# Fitting a nanobody to a Parafrankia HIRAN domain-containing protein

The surface this nanobody covers on its target, a HIRAN domain-containing protein from Parafrankia, is chemically mixed. Helices and strands supply a hydrophobic patch, while the surrounding loops offer an acidic stretch, exposed backbone and a segment rich in proline and arginine.

Target sequence: MGRRWPTNAAGQTYGSLSDVDEAGDEPDLYLAQATNGRTGYLNRAECEAATGGTVSTLEEAAAWNRRLADLAAAGETISVPVYAEDGRTVVGRFEFANPAQGRVRPRPQRPPRSE

Starting nanobody: QVQLVESGGGLVQAGDSLRLSCAASGRGFSLYNMAWFRQAPGKEREFVAAINRRGILAYYADSVRGRFTISKDNAKNTVNLRMNSLKSEDTAIYYCAAGLALDNLLSPREEDYDYWGQGTQVTVSS

Here is the predicted structure of the unmutated complex.
Amino acid sequence: MGRRWPTNAAGQTYGSLSDVDEAGDEPDLYLAQATNGRTGYLNRAECEAATGGTVSTLEEAAAWNRRLADLAAAGETISVPVYAEDGRTVVGRFEFANPAQGRVRPRPQRPPRSE
Amino acid sequence: QVQLVESGGGLVQAGDSLRLSCAASGRGFSLYNMAWFRQAPGKEREFVAAINRRGILAYYADSVRGRFTISKDNAKNTVNLRMNSLKSEDTAIYYCAAGLALDNLLSPREEDYDYWGQGTQVTVSS
């Protein structure tokens, strides 16, 4: 049985990735902490697009890994907006770890699971 | 929340191949990026390979690239590490690790993985 998530006025579900029980049950917006310290939500589709979630072949995977190496060599980060609960008001940015790079950002904050 | 158990370690000769397996129990295996780390005697634990939660994107430490292959089977809740052309330098305890991730990017850092197995010993004699 899938997880029931609260929804914002735009109809987007939101919650913490730490509360997801199965793939396919993820909310539309993921709780996260921005680099400026503010708490908000990442858009799941934007995270997938930014991190290679659409890669489906070995050729695409090789190209993606080359892109990560190129970004690291250029000193460029991979980031997305962090939104308020409304899913559109930007409150900060979130930077993803690049494995070709020496430094990584902390994982998104996860609230304790409810009993 | 997820429990990981490695298997497949043992004593082999240089040049041999070996397959490590990591069995996961608990819920949500398909949500995790998975990795293998290793620790040789007297050394710090080091990254070996990682694979994203979908099992499509993989990343390897330079020392094993071309020799080791990581794979993930979400239907069987397993992660495997096929190790070819083993060298004495590959002797270590190998650890399976799982990180609950928002994304498909693979971290080589231990602190990005939340769950760890107990390890399995691989010994490569020359």
């Amino acid at each position: 049985m899938g997880r029931r998530w609260p929804t914002n006025a735009a109809g987007q579900t939101y919650g913490s990735l730490s509360d997801v029980d199965e793939a396919g049950d993820e909310p539309d917006l993921y709780l996260a902490q921005a680099t400026n310290g503010r708490t908000g939500y990442l858009n799941r589709a934007e995270c997938e697009a930014a991190t290679g979630g659409t890669v489906s072949t070995l050729e695409e995977a090789a190209a993606w890994n080359r892109r990560l190496a190129d970004l690291a060599a250029a000193g460029e980060t991979i980031s997305v907006p962090v939104y308020a609960e409304d899913g559109r008001t930007v409150v900060g940015r979130f930077e993803f770890a690049n494995p070709a790079q020496g430094r990584v950002r902390p994982r998104p904050q996860r609230p304790p699971r409810s009993e | 929340q997820v429990q990981l158990v490695e298997s497949g370690g043992g004593l082999v000769q240089a040049g041999d191949s070996l397959r490590l397996s990591c069995a996961a129990s608990g819920r949500g295996f398909s949500l995790y990026n998975m990795a293998w780390f290793r620790q040789a005697p007297g050394k710090e634990r080091e990254f070996v390979a990682a694979i994203n939660r979908r099992g499509i994107l993989a990343y390897y430490a330079d020392s094993v690239r071309g020799r080791f292959t990581i794979s993930k089977d979400n239907a069987k809740n397993t992660v495997n590490l096929r190790m070819n052309s083993l060298k004495s330098e590959d002797t270590a305890i190998y650890y399976c690790a799982a990180g609950l991730a928002l994304d498909n990017l693979l971290s080589p850092r231990e602190e990005d993985y939340d769950y760890w197995g107990q390890g399995t010993q691989v010994t490569v004699s020359s």

Residues are numbered sequentially along each chain, not by an antibody scheme. At the start, the nanobody's CDR1 loop lies against the target's acidic stretch, CDR2 meets the region from target G52 to N65, and CDR3 reaches hydrophobic target residues such as L17, L68 and F96.

Each candidate adds a mutation to the current lead, the best design so far, and is compared with it. All structures and effects on binding described here are computed, not measured.

## L57H in CDR2

L57H is predicted to impair binding. The original leucine rests against target G52, V55, A61 and W64, a largely nonpolar site that probably suits a polar histidine ring less well. The candidate has no reliably modelled pose, so its own contacts are unknown.

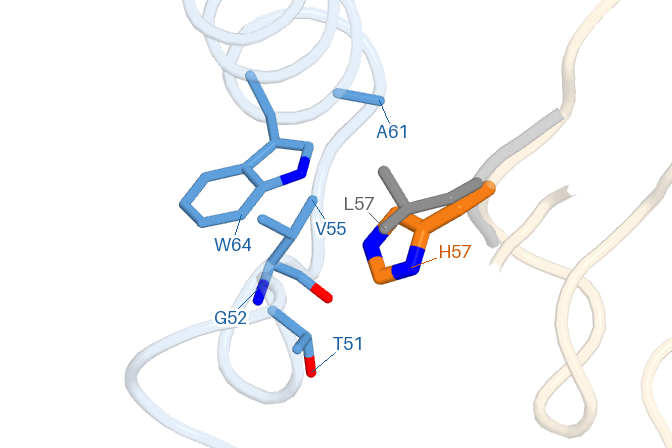
L57H, laid onto the earlier design's pose, with the old side chain in gray, the new one in orange and target residues including V55, A61 and W64 in blue. Dashes in these pictures mark polar contacts in a single prediction; a bond that most other predictions lack is treated as absent in the text.

## R54W in CDR2

The R54W candidate scores below the starting design. Arginine here hydrogen-bonds to the backbone of target G53, and a bulky, rigid tryptophan may be unable to do the same. With no trustworthy pose for the mutant, that remains an inference.

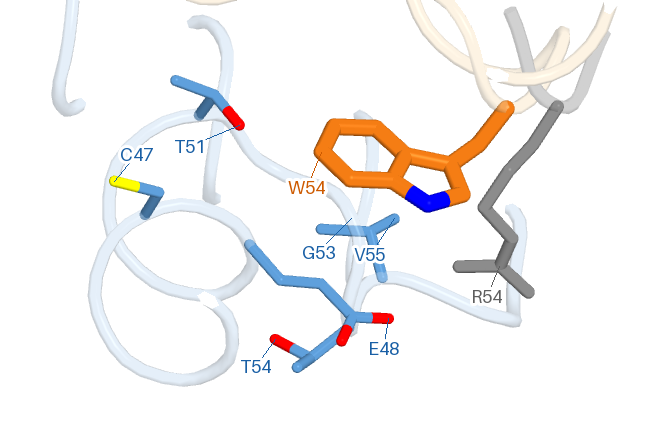
R54W beside target G53, T54 and V55.

## S30L in CDR1

S30L underperforms in silico. The serine only grazes target A23, and the leucine version cannot be placed with confidence, so the contacts do not explain the result.

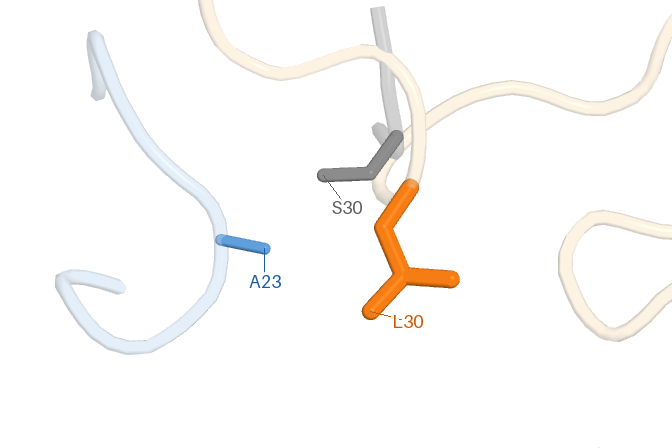
S30L next to target A23.

## L105F in CDR3

L105F is predicted to stabilize the complex, and this candidate becomes the current lead. Leucine touches target T51, L68, F96 and A97; phenylalanine trades A97 for I78 and keeps the rest. The larger aromatic side chain plausibly fills this hydrophobic pocket more completely.

The nanobody also shifts. Its Y59 meets target A100, its L102 trades target F94 for E48, and its D103 leaves target T51 and forms a salt bridge with R110. The bridge between nanobody R27 and target D21 is lost. The benefit may therefore reflect this rearrangement as well as the ring itself.

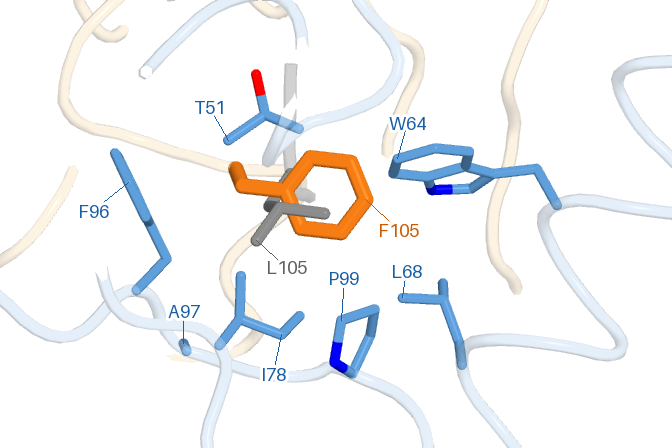
L105F among target T51, L68, I78 and F96.

## G99D in CDR3

Adding G99D is predicted to destabilize the complex severely. The glycine has no persistent contact with the target, and the mutant yields no dependable pose. The interface offers no explanation, though the loop may need glycine's small size or flexibility to hold its shape.

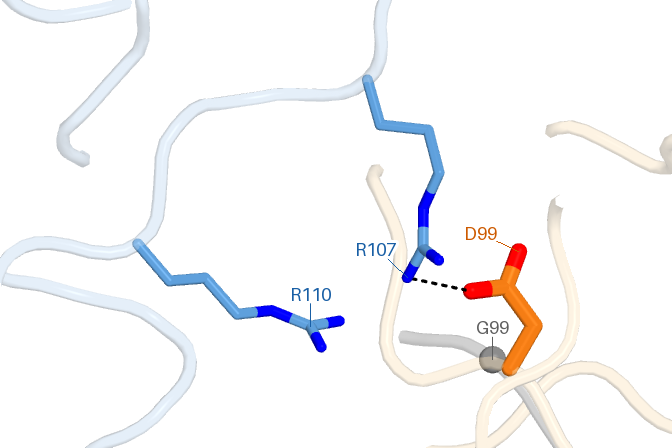
G99D with target R107 and R110.

## D103E in CDR3

With D103E, the nanobody is predicted to bind far better, so the current lead now carries L105F/D103E. Aspartate touches target F94 and forms salt bridges with R107 and R110. Glutamate keeps the R110 bridge and a backbone hydrogen bond to R107, gives up the R107 bridge, and lies against target L17 instead of F94.

The charge is unchanged, which suggests that reach matters. An extra methylene may let the side chain rest on a nonpolar neighbor while holding its carboxylate at a comfortable distance from the arginine.

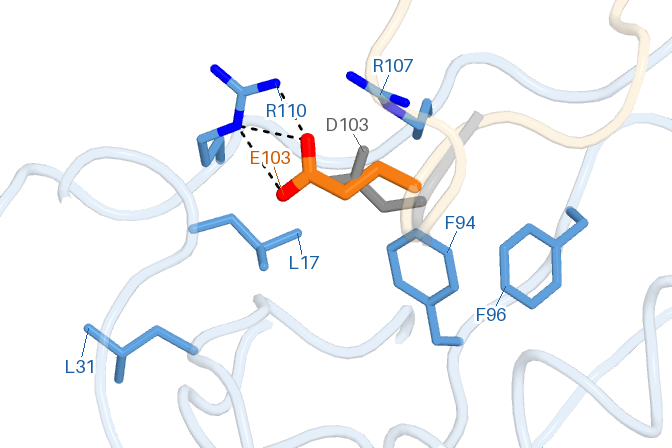
D103E with target L17, F94, R107 and R110.

## L102F in CDR3

L102F scores far below the current lead. Like leucine, phenylalanine contacts target L17, Y30 and R44 and makes a backbone hydrogen bond to Y30, but it exchanges E26 for E48. Elsewhere, nanobody E103 loses target L17, and nanobody F105 and L106 both lose target P99. The ring seems to be accommodated at the expense of the rest of the loop.

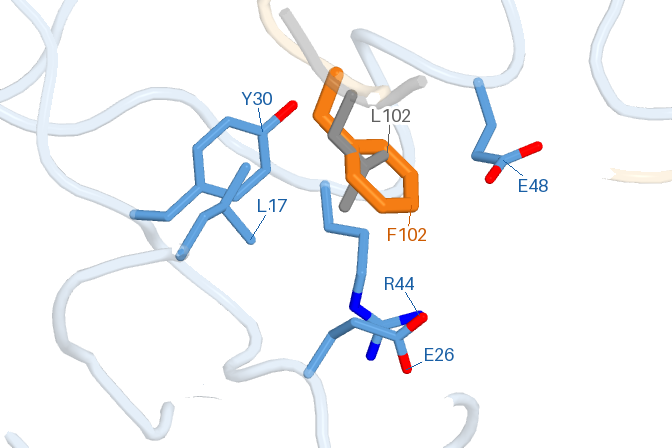
L102F amid target L17, E26, Y30, R44 and E48.

## F105W in CDR3

The F105W candidate is predicted to bind worse. In the current lead, phenylalanine contacts target T51, W64, L68, I78, F96 and P99. Tryptophan picks up A97 but loses W64, I78 and P99, suggesting that it is too large to sit the same way.

Nanobody L57 and L102 also lose target V55 and E26, respectively. A new salt bridge from nanobody D112 to target R110 apparently does not compensate.

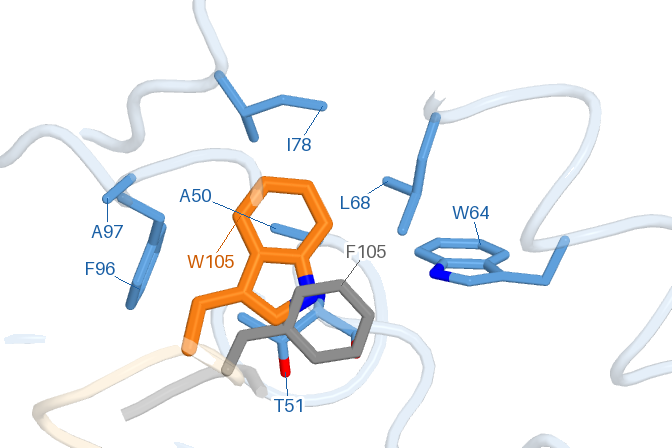
F105W with target T51, W64, L68, I78, F96 and A97.

## L31T in CDR1

L31T is predicted to impair binding sharply. Leucine spans target V20, E22, A23 and E26, whereas the shorter, more polar threonine reaches only V20. Even an acidic loop has carbon surfaces, and leucine probably covers them better. CDR3 changes too: L102 loses target E26 and its hydrogen bond to Y30, and F105 loses target P99.

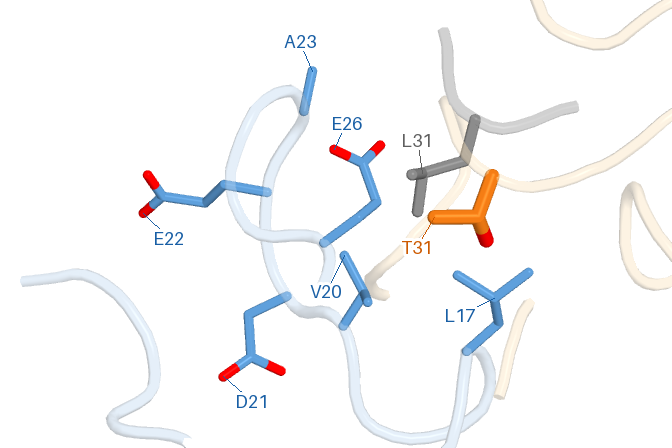
L31T alongside target V20, E22, A23 and E26.

## L106V in CDR3

L106V underperforms by a wide margin in silico. Leucine sits against target P99, while valine only brushes P99 and A97, probably because it is too short.

Nanobody F105 gains target A97 and N98 but loses W64, and nanobody L102 loses target R44 and the Y30 hydrogen bond. An added contact between nanobody R27 and target D21 does not rescue the candidate.

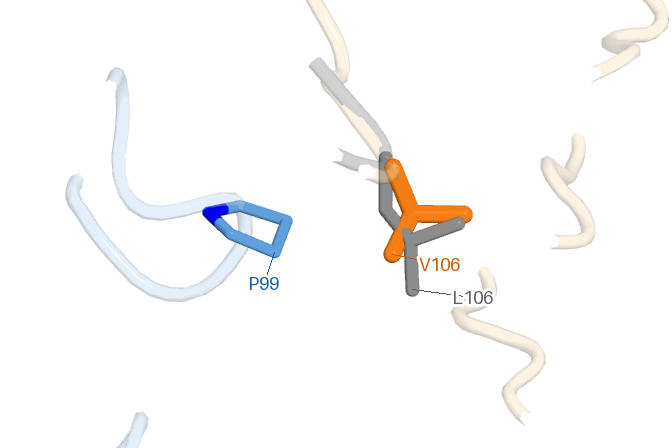
L106V beside target P99.

## R54M in CDR2

A large predicted destabilization follows from R54M. In the current lead, arginine hydrogen-bonds to the backbone of target G53 and V55. Methionine is also long and flexible, but its side chain cannot donate hydrogen bonds, which may be why it finds no lasting contact. The pose shifts, separating nanobody F105 from target W64 and nanobody L106 from target P99.

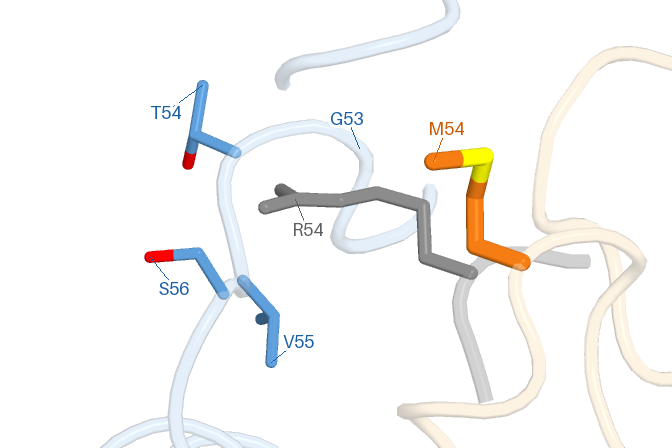
R54M near target G53, T54, V55 and S56.

## P108H in CDR3

The P108H mutant is predicted to bind much worse. Proline lies against target P99, whereas histidine touches target G102 instead. The mutation may cost both a snug fit between proline rings and the backbone rigidity that proline gives CDR3.

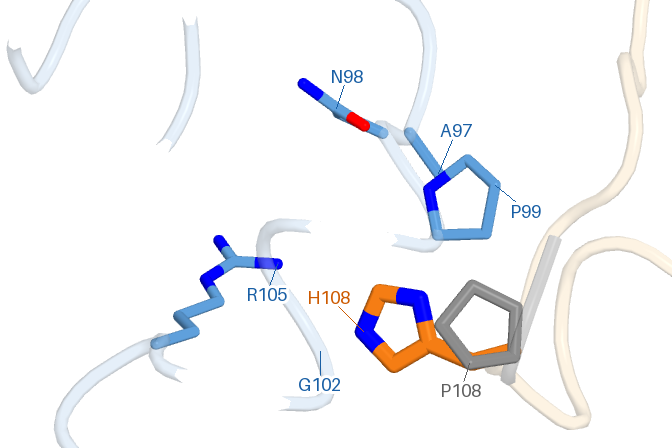
P108H with target P99, G102 and R105.

## L57D in CDR2

L57D scores far below the current lead. No credible pose emerges, but aspartate would bring a charge to the site where leucine meets target G52, V55, A61 and W64. Removing water from a carboxylate in such nonpolar surroundings is likely to be costly.

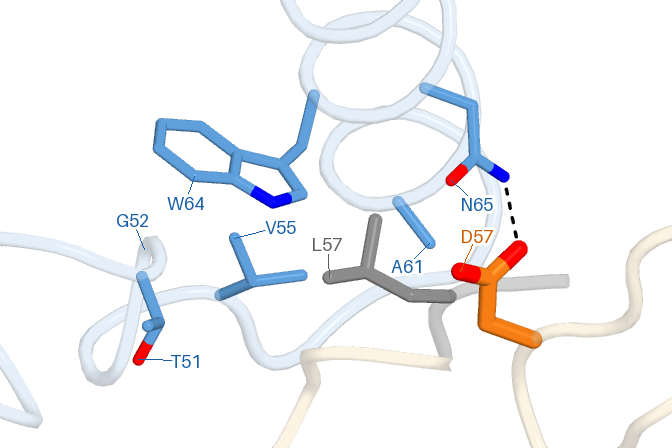
L57D among target G52, V55, A61 and W64.

## R54L in CDR2

In silico, R54L underperforms heavily. Its binding geometry is uncertain, but a leucine side chain cannot replace arginine's hydrogen bonds to target G53 and V55. Together with the tryptophan and methionine results, this points to a need for a long, flexible hydrogen-bond donor.

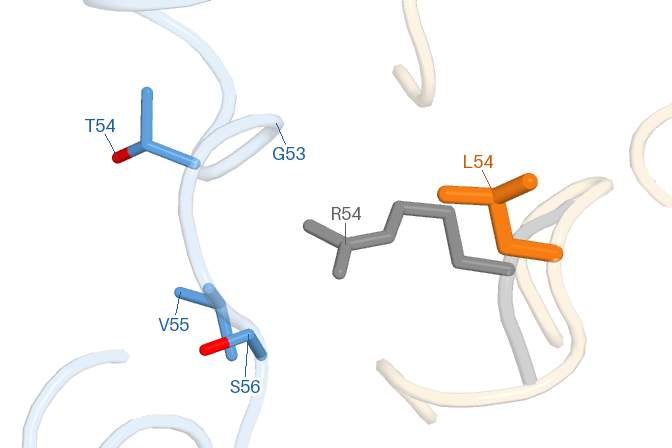
R54L alongside target G53, T54, V55 and S56.

## I56S in CDR2

I56S is predicted to destabilize the complex greatly. Isoleucine covers target V55 and S56, and a small, polar serine would presumably leave much of that surface bare. The modelled arrangement is too uncertain to confirm this.

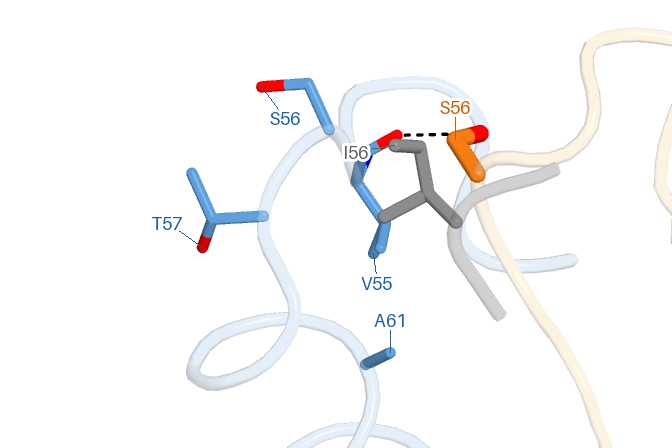
I56S near target V55, S56, T57 and A61.

## F105M in CDR3

F105M scores below the current lead. Methionine retains target T51, L68, I78, F96 and P99 but misses W64, and nanobody L106 loses target P99. A flexible chain appears to fill this pocket less well than a flat phenyl ring.

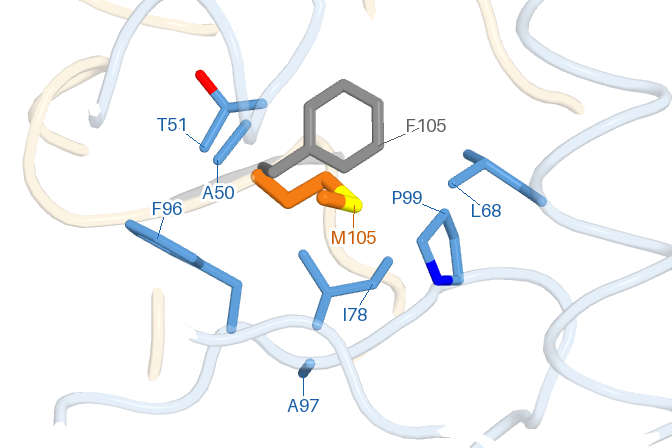
F105M amid target T51, L68, I78, F96 and P99.

## L57V in CDR2

L57V is predicted to impair binding severely. Valine keeps leucine's contacts with target V55 and A61 but loses G52 and W64. Alongside the histidine and aspartate results, this suggests that the site needs leucine's length as well as its hydrophobicity.

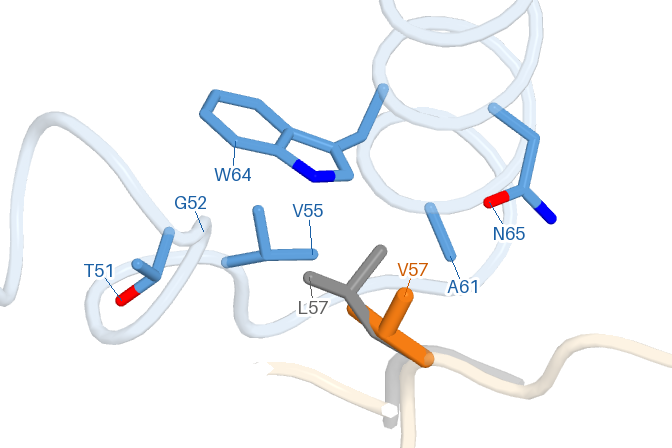
L57V with target G52, V55, A61 and W64.

## The final design: D103E/L105F

The best design overall carries D103E/L105F, both in CDR3. It far outperforms the starting nanobody in silico, although confidence in its predicted interface is only moderate.

Final nanobody: QVQLVESGGGLVQAGDSLRLSCAASGRGFSLYNMAWFRQAPGKEREFVAAINRRGILAYYADSVRGRFTISKDNAKNTVNLRMNSLKSEDTAIYYCAAGLALENFLSPREEDYDYWGQGTQVTVSS

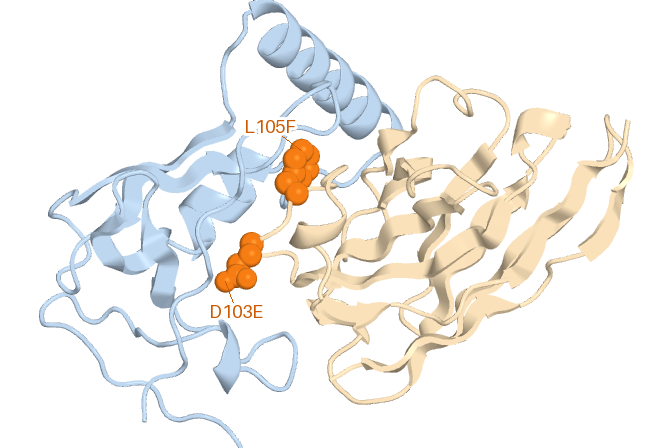
The whole final complex, with the target in pale blue, the nanobody in pale orange and the D103E/L105F side chains as orange spheres.

## What this target wants from a binder

In CDR3, the predictions favor phenylalanine at 105 for the pocket lined by target W64, L68, I78 and F96, ahead of leucine, methionine or tryptophan. At 103 they favor glutamate, which reaches both target L17 and R110. Nanobody D112 and D114 add modelled salt bridges to target R107 and R110, respectively, though no candidate tests those positions.

The predictions also favor keeping the nanobody's existing nonpolar contacts: L31 on the acidic loop, I56 and L57 around target V55, L102 by target Y30, and L106 and P108 against target P99. Nanobody position 54 does best with arginine, which can hydrogen-bond to exposed backbone.

The changes to avoid, by these predictions, are shorter or more polar side chains at the nonpolar contacts, hydrophobic replacements for R54, and extra bulk such as phenylalanine at 102 or tryptophan at 105. Positions with little contact call for caution too, since the nanobody's S30 and G99 are both favored over the larger replacements tried.